Side-chain replacements in a nanobody directed at a STAS domain

A serine at the start of a helix, just after a loop aspartate, marks the site considered here on a STAS domain-containing protein. The binder is a nanobody, and residues are numbered sequentially along each chain rather than by an antibody scheme. All structures and binding effects are computed, not measured, and may be mistaken.

Target sequence: MLRVTVRRDRSAVVVALKGELDLHTQPLAEDAFAQVLTETAPHPSGVIADLSELTFCDSTGLSALISARHRLAADGRPLVLAGVHDRVTQVLSLTGLDRVFGCYATVAEAASALDQDG

Starting nanobody sequence: DVQLVESGGGLVQPGGSLRLSCAYSGSTSSIKIIDWYRQAPGKERELVAGIINYAGSSADSTNYADSVKGRFTISRDSAKNTVYLQMNSLKPEDTAVYYCNALVLRGDPASIYWGQGTQVTVSS

In the starting model, the nanobody's CDR3 lies along the target helix that runs from Ser59 to His70. CDR1 and CDR2 reach target Ser59, Val91, Leu94 and Thr95, while the framework meets the target loops. Each design is built on and compared with the reference, the best sequence so far, which is initially the starting nanobody. All replacements are in the binder.

If the binder is edited by Leu103Asp, it is predicted to bind less strongly. Leu103, in CDR3, rests against target Leu62 and Ser63, whereas the aspartate variant cannot be placed with confidence. A carboxylate is probably costly to bury beside a leucine.

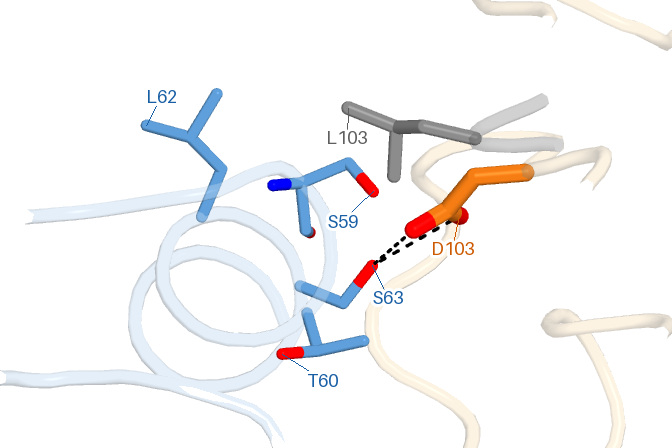
Leu103Asp beside target Ser59, Thr60, Leu62 and Ser63, with the old side chain gray, the new one orange and target residues blue. Only one of the repeated predictions is pictured each time, with dashes for its possible hydrogen bonds; a bond that most other predictions lack is treated as absent in the text.

Under Lys32His, predicted binding is worse. Lys32, in CDR1, only grazes target Thr95, and the histidine variant has no reliable model. So marginal a contact does not explain the loss.

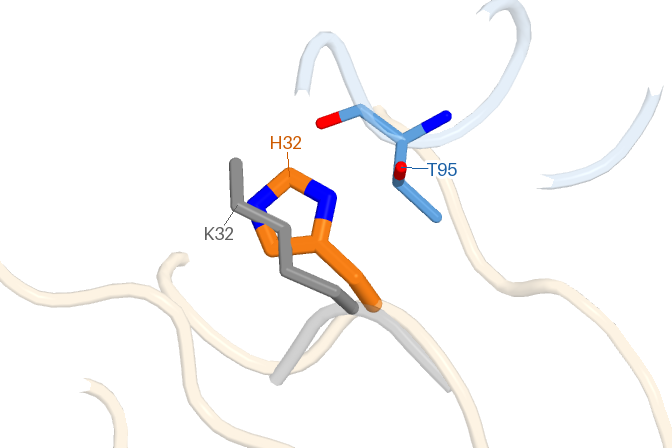
Lys32His near target Thr95.

With Leu103His and Ala110Pro together, the interface is expected to become much weaker. Both are in CDR3, where Leu103 meets target Leu62 and Ser63 and Ala110 meets target Ile66. The variant's placement is uncertain, and the effects of the polar ring and the rigid proline cannot be separated.

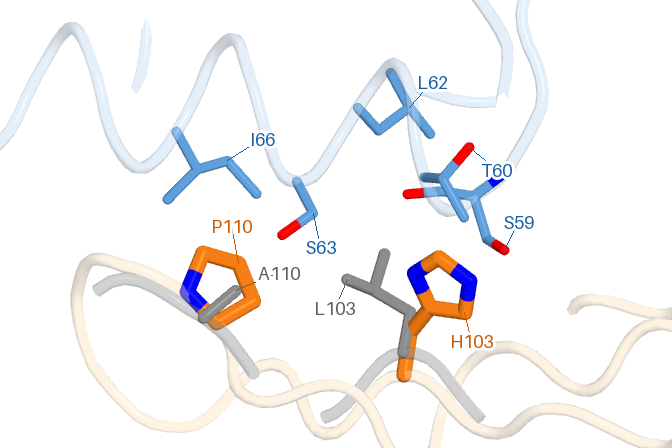
Leu103His and Ala110Pro, overlaid on the reference pose, with target Ser59, Thr60, Leu62, Ser63 and Ile66.

For Leu103Ala, the computed verdict is unfavorable. No dependable complex emerges, but a methyl group presumably falls short of target Leu62 and Ser63, which the leucine reaches. Being nonpolar appears insufficient here.

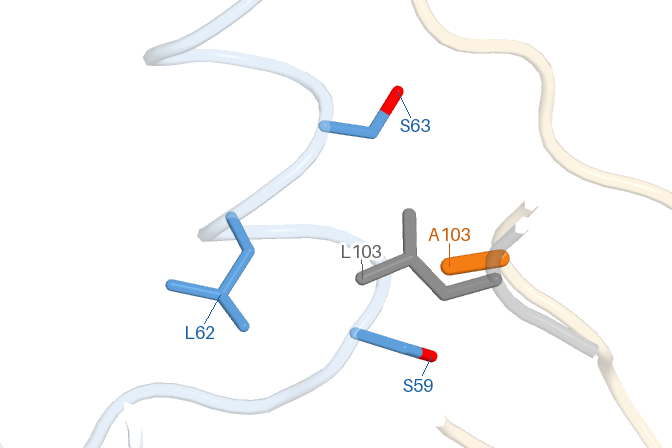
Leu103Ala with target Ser59, Leu62 and Ser63.

The predicted effect of Leu103Tyr, judged against the reference, is a large reduction in binding. The variant lacks a trustworthy pose. An aromatic ring may be too bulky for the space by target Leu62, so the losses with smaller, larger and charged residues suggest a close fit to leucine.

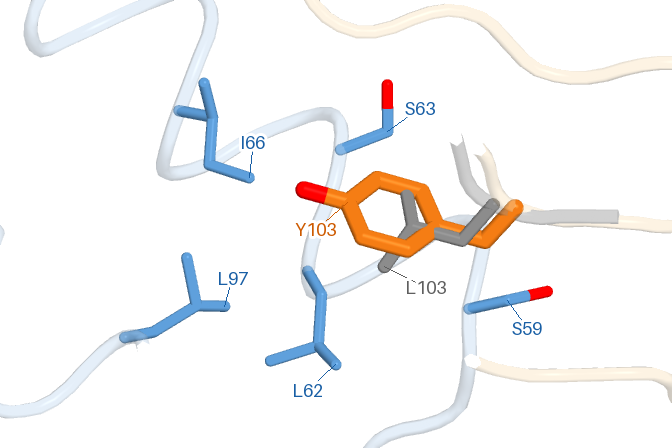
Leu103Tyr with target Ser59, Leu62, Ser63, Ile66 and Leu97.

If the binder carries Asp108Thr, it is expected to bind less tightly. Asp108, in CDR3, forms a salt bridge with target Arg69 and leans on His70. The variant's contacts are unresolved, but neutral threonine cannot supply that charge pairing, a likely cause of the loss.

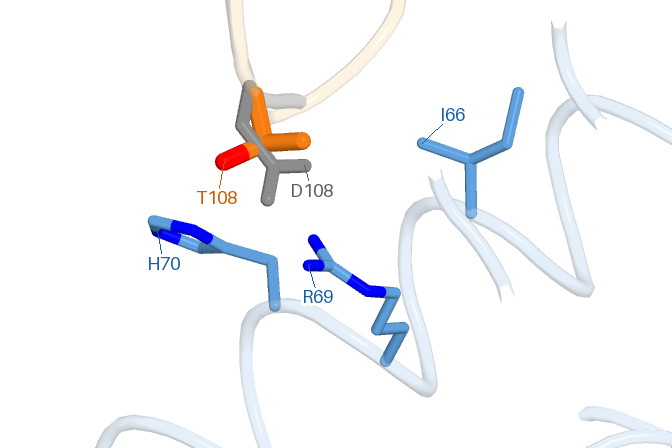
Asp108Thr with target Ile66, Arg69 and His70.

Under Asn101Tyr, modelled binding is poorer. Asn101, in CDR3, hydrogen-bonds to target Ser59, and the tyrosine variant finds no convincing position. Its hydroxyl lies much farther from the backbone than the asparagine amide, so the ring may crowd the serine instead of bonding to it.

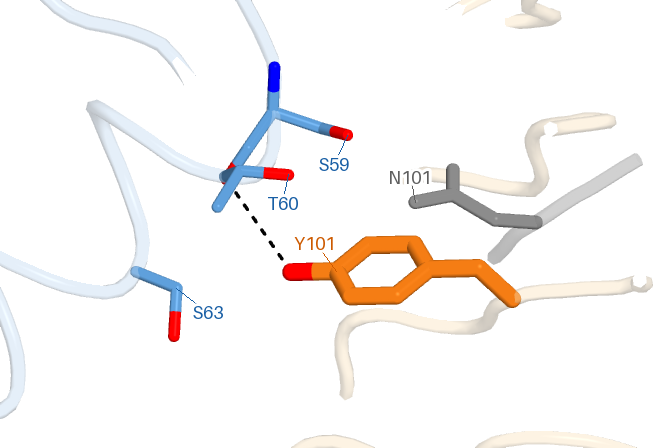
Asn101Tyr with target Ser59, Thr60 and Ser63.

With Asp108Gly and Ala110Pro, the interface is predicted to weaken. The original residues engage target Arg69 and Ile66, respectively, and the variant is not reliably placed. Glycine removes the charge, as threonine does, which could account for the result, although the proline's share is unknown.

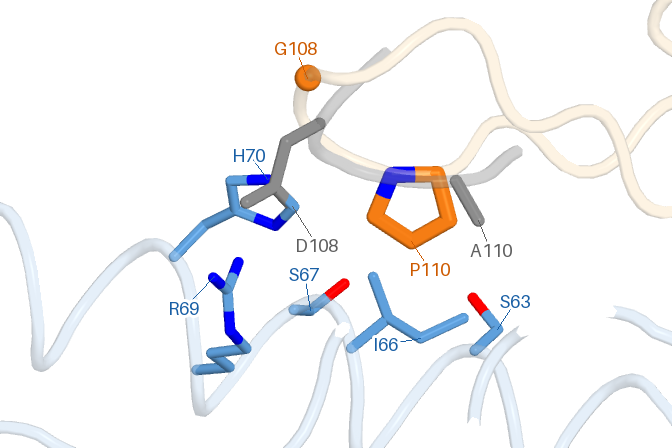
Asp108Gly and Ala110Pro with target Ser63, Ile66, Ser67, Arg69 and His70.

For Leu103Thr with Ile112Leu, the predicted verdict is unfavorable. Ile112, also in CDR3, covers target Ser59, Thr60 and Ser63, next to the patch held by Leu103. No firm model results. The shorter, polar threonine fits the pattern of losses at position 103, but the change in branching at 112 may also contribute.

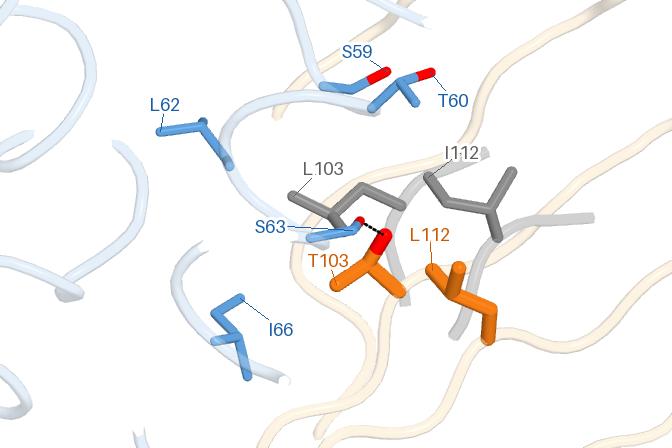
Leu103Thr and Ile112Leu with target Ser59, Thr60, Leu62, Ser63 and Ile66.

The computed effect of Asp35Asn is a reduction in binding. Asp35, in CDR1, hydrogen-bonds to both the backbone and the side chain of target Ser59, while the variant's arrangement is uncertain. Asparagine is nearly the same size, which points to a need for the carboxylate. Negative charge is generally well accommodated at the start of a helix, where backbone NH groups lack partners.

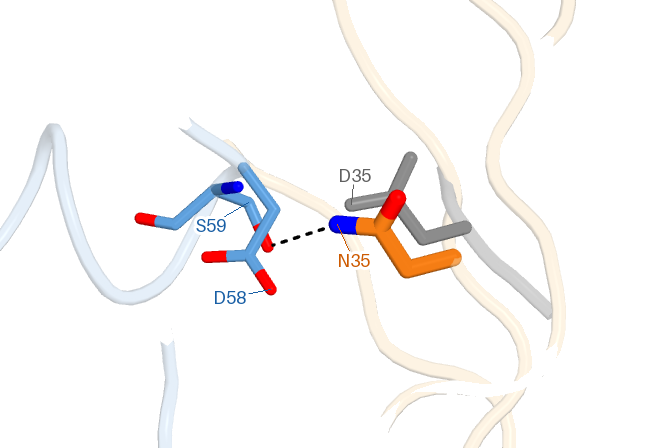
Asp35Asn with target Asp58 and Ser59.

If the binder is edited by Pro109Leu, it is predicted to bind more strongly. Both side chains at this CDR3 position rest on target His70. Elsewhere, binder Glu44 and Ser61 gain hydrogen bonds to target His24 and Arg87, respectively, and binder Leu105 reaches target Leu97. Binder Ile52 loses touch with target Thr95, and binder Ile112 with target Thr60. Leucine may cover the histidine better, or removing the proline may let the loop resettle. This design becomes the reference.

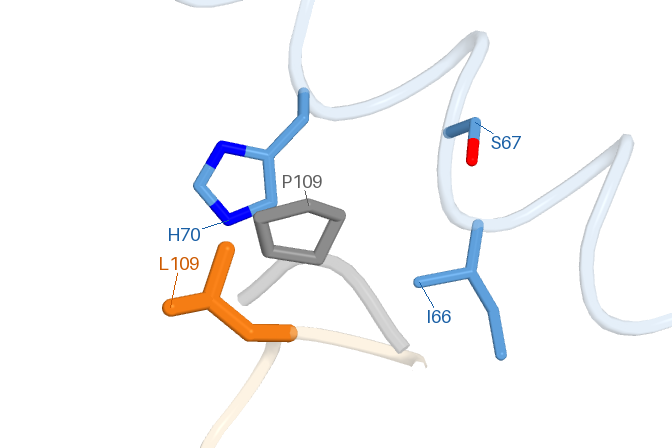
Pro109Leu with target Ile66, Ser67 and His70.

Under Tyr54Phe and Leu103Val, predicted binding is far worse. In the reference, Tyr54 of CDR2 lies against target Leu94, and Leu103 against target Ser59, Leu62 and Ser63. The variant yields no credible complex. Valine may be too short, in keeping with the alanine result, but the missing tyrosine hydroxyl is not tested separately.

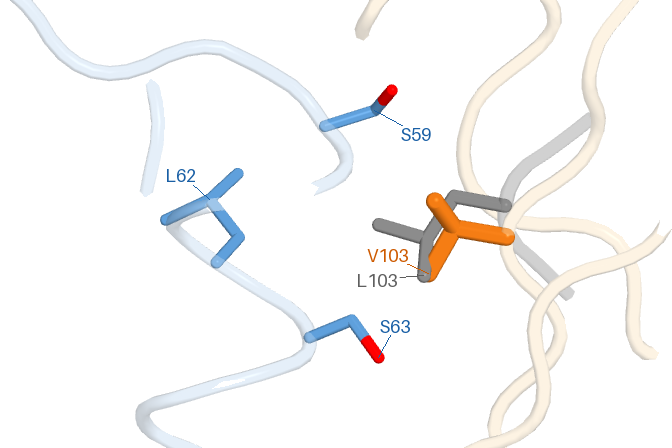
Leu103Val with target Ser59, Leu62 and Ser63.

With Asp35Leu, the interface is expected to become much weaker. The variant cannot be positioned reliably, and leucine has no means of repeating the aspartate's hydrogen bond to target Ser59. The loss exceeds that with asparagine, though on a different reference, and is consistent with a polar group left without a partner.

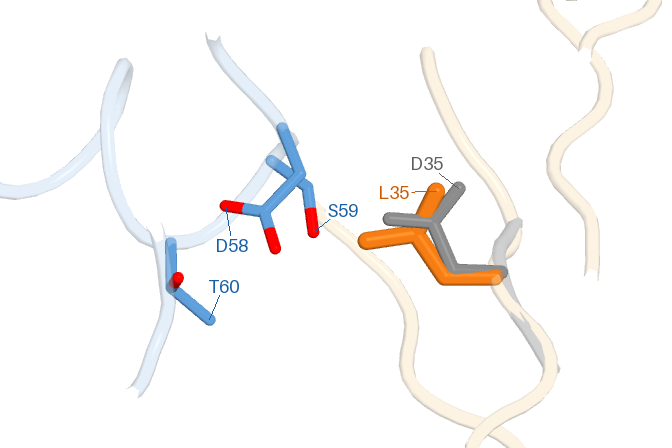
Asp35Leu, overlaid on the reference pose, with target Asp58, Ser59 and Thr60.

For Ile112His, the computed verdict is favorable. Isoleucine simply rests on target Ser59 and Ser63. Histidine keeps those contacts, reaches Thr60, and hydrogen-bonds to Ser63 and the backbone of Ser59. A polar ring plausibly suits this hydroxyl-rich surface better than a hydrocarbon does. Binder Leu105 and Ala110 also gain contact with target Ile66 and Ser63, respectively. The gain comes although binder Lys32 leaves target Thr95, and binder Ser61 and Asn63 lose their hydrogen bonds to target Arg87. His112 joins Leu109 in the reference.

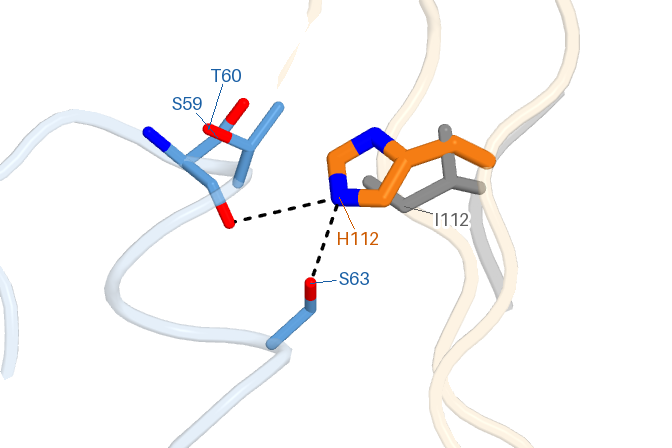
Ile112His with target Ser59, Thr60 and Ser63.

The predicted effect of Ile33Leu is a large reduction in binding. Ile33, in CDR1, touches target Ser59 and Thr95, whereas the leucine variant has no well-defined pose. Since the two residues are isomers, shape is the likely issue, perhaps the loss of branching next to the backbone.

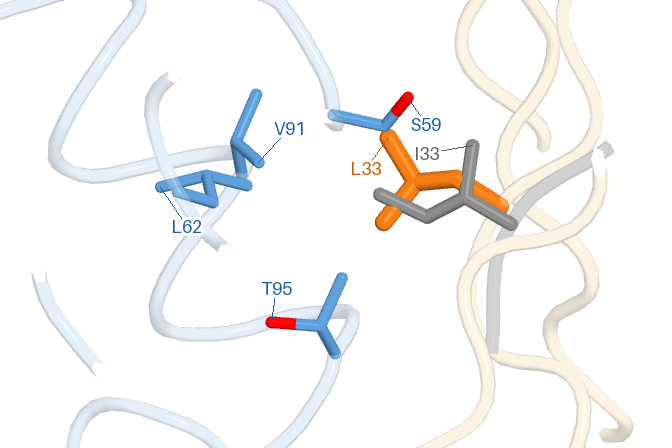
Ile33Leu with target Ser59, Leu62, Val91 and Thr95.

If the binder carries Leu105Ile and Ala110Pro, it is expected to bind more tightly. These CDR3 positions keep their target partners, Ile66 and Leu97 for 105, and Ser63 and Ile66 for 110. Binder His112 loses its bond to the target Ser59 backbone, and binder Trp114 leaves target Leu23. The contacts do not explain the gain, though a stiffer loop might, and neither replacement can be credited alone. The earlier losses involving Pro110 may therefore stem from its companion replacements or from the different background. Both replacements enter the reference.

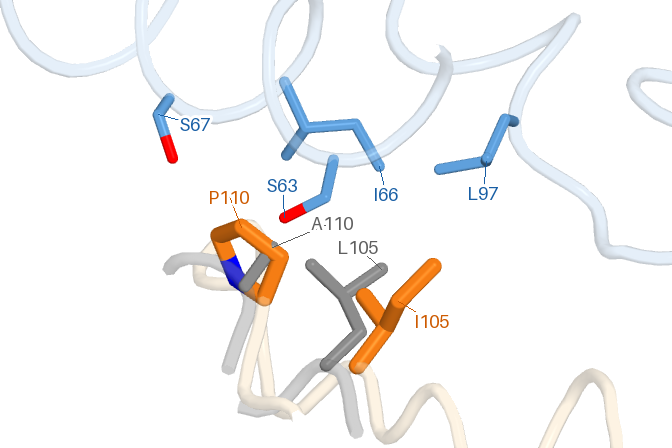
Leu105Ile and Ala110Pro with target Ser63, Ile66, Ser67 and Leu97.

Under Ile33Val and Asp35Ser, modelled binding is worse. Valine still rests on target Ser59, as isoleucine does, but the serine at 35 only brushes that residue, where aspartate forms a hydrogen bond. The missing bond is the likelier cause, in line with the other replacements at 35, although a cost from valine is not excluded.

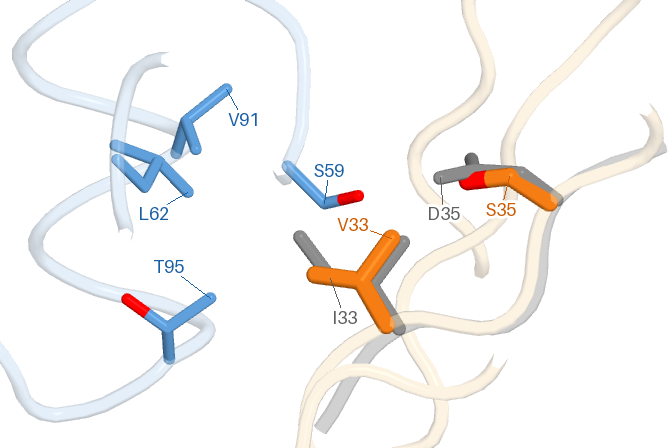
Ile33Val and Asp35Ser with target Ser59, Leu62, Val91 and Thr95.

With Asp108Lys and His112Asp, the interface is predicted to become far weaker, and the variant's placement is unreliable. Lysine puts a positive charge where Asp108 pairs with target Arg69. Aspartate removes the ring that covers target Ser59, Thr60 and Ser63 and hydrogen-bonds to Ser63. Either change could be responsible.

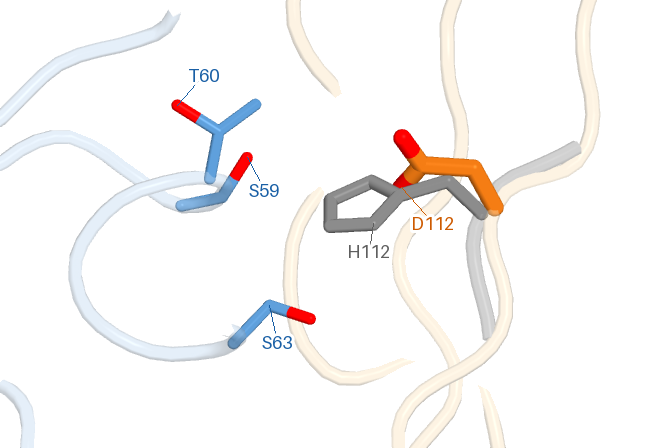
His112Asp, overlaid on the reference pose, with target Ser59, Thr60 and Ser63.

The best design overall carries Leu105Ile, Pro109Leu, Ala110Pro and Ile112His, all in CDR3. It is predicted to bind far better than the starting nanobody, although its interface is modelled with only moderate confidence.

Best nanobody sequence: DVQLVESGGGLVQPGGSLRLSCAYSGSTSSIKIIDWYRQAPGKERELVAGIINYAGSSADSTNYADSVKGRFTISRDSAKNTVYLQMNSLKPEDTAVYYCNALVIRGDLPSHYWGQGTQVTVSS

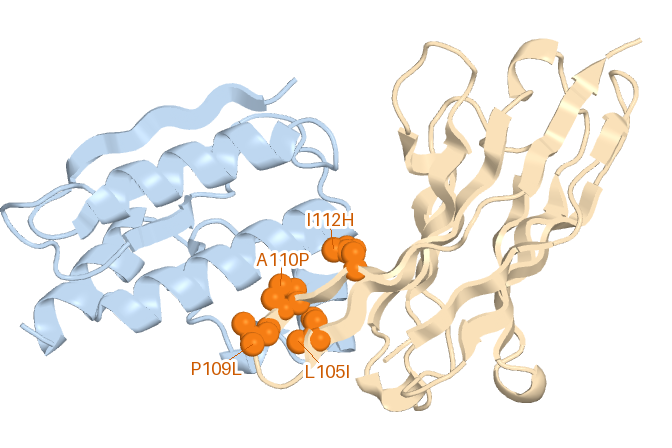
The whole final complex, with the target pale blue, the binder pale orange and side chains that differ from the start as orange spheres.

The predictions favor a binder that surrounds target Ser59 and follows its helix with matching chemistry. At the serine, they favor binder Asp35 and Asn101 as polar residues, with Ile33 and Leu103 as closely fitting aliphatic neighbors. They prefer histidine at binder 112, where it hydrogen-bonds to target Ser63. Farther along, they favor an acid at binder 108 for target Arg69, leucine at 109 for target His70, and the combination of Ile105 and Pro110 around target Ile66. Binder Ile52 against target Val91 and Leu94, and framework contacts with target Leu23, His24, Phe56, Asp58 and Arg87, complete the modelled interface but are not varied here.

The changes to avoid, on these predictions, are removing the carboxylate at binder 35 or 108, altering the size or polarity of Leu103, and placing tyrosine at 101, leucine at 33 or histidine at 32. Most disfavored variants lack a reliable model, so the reasons for these preferences remain inferences.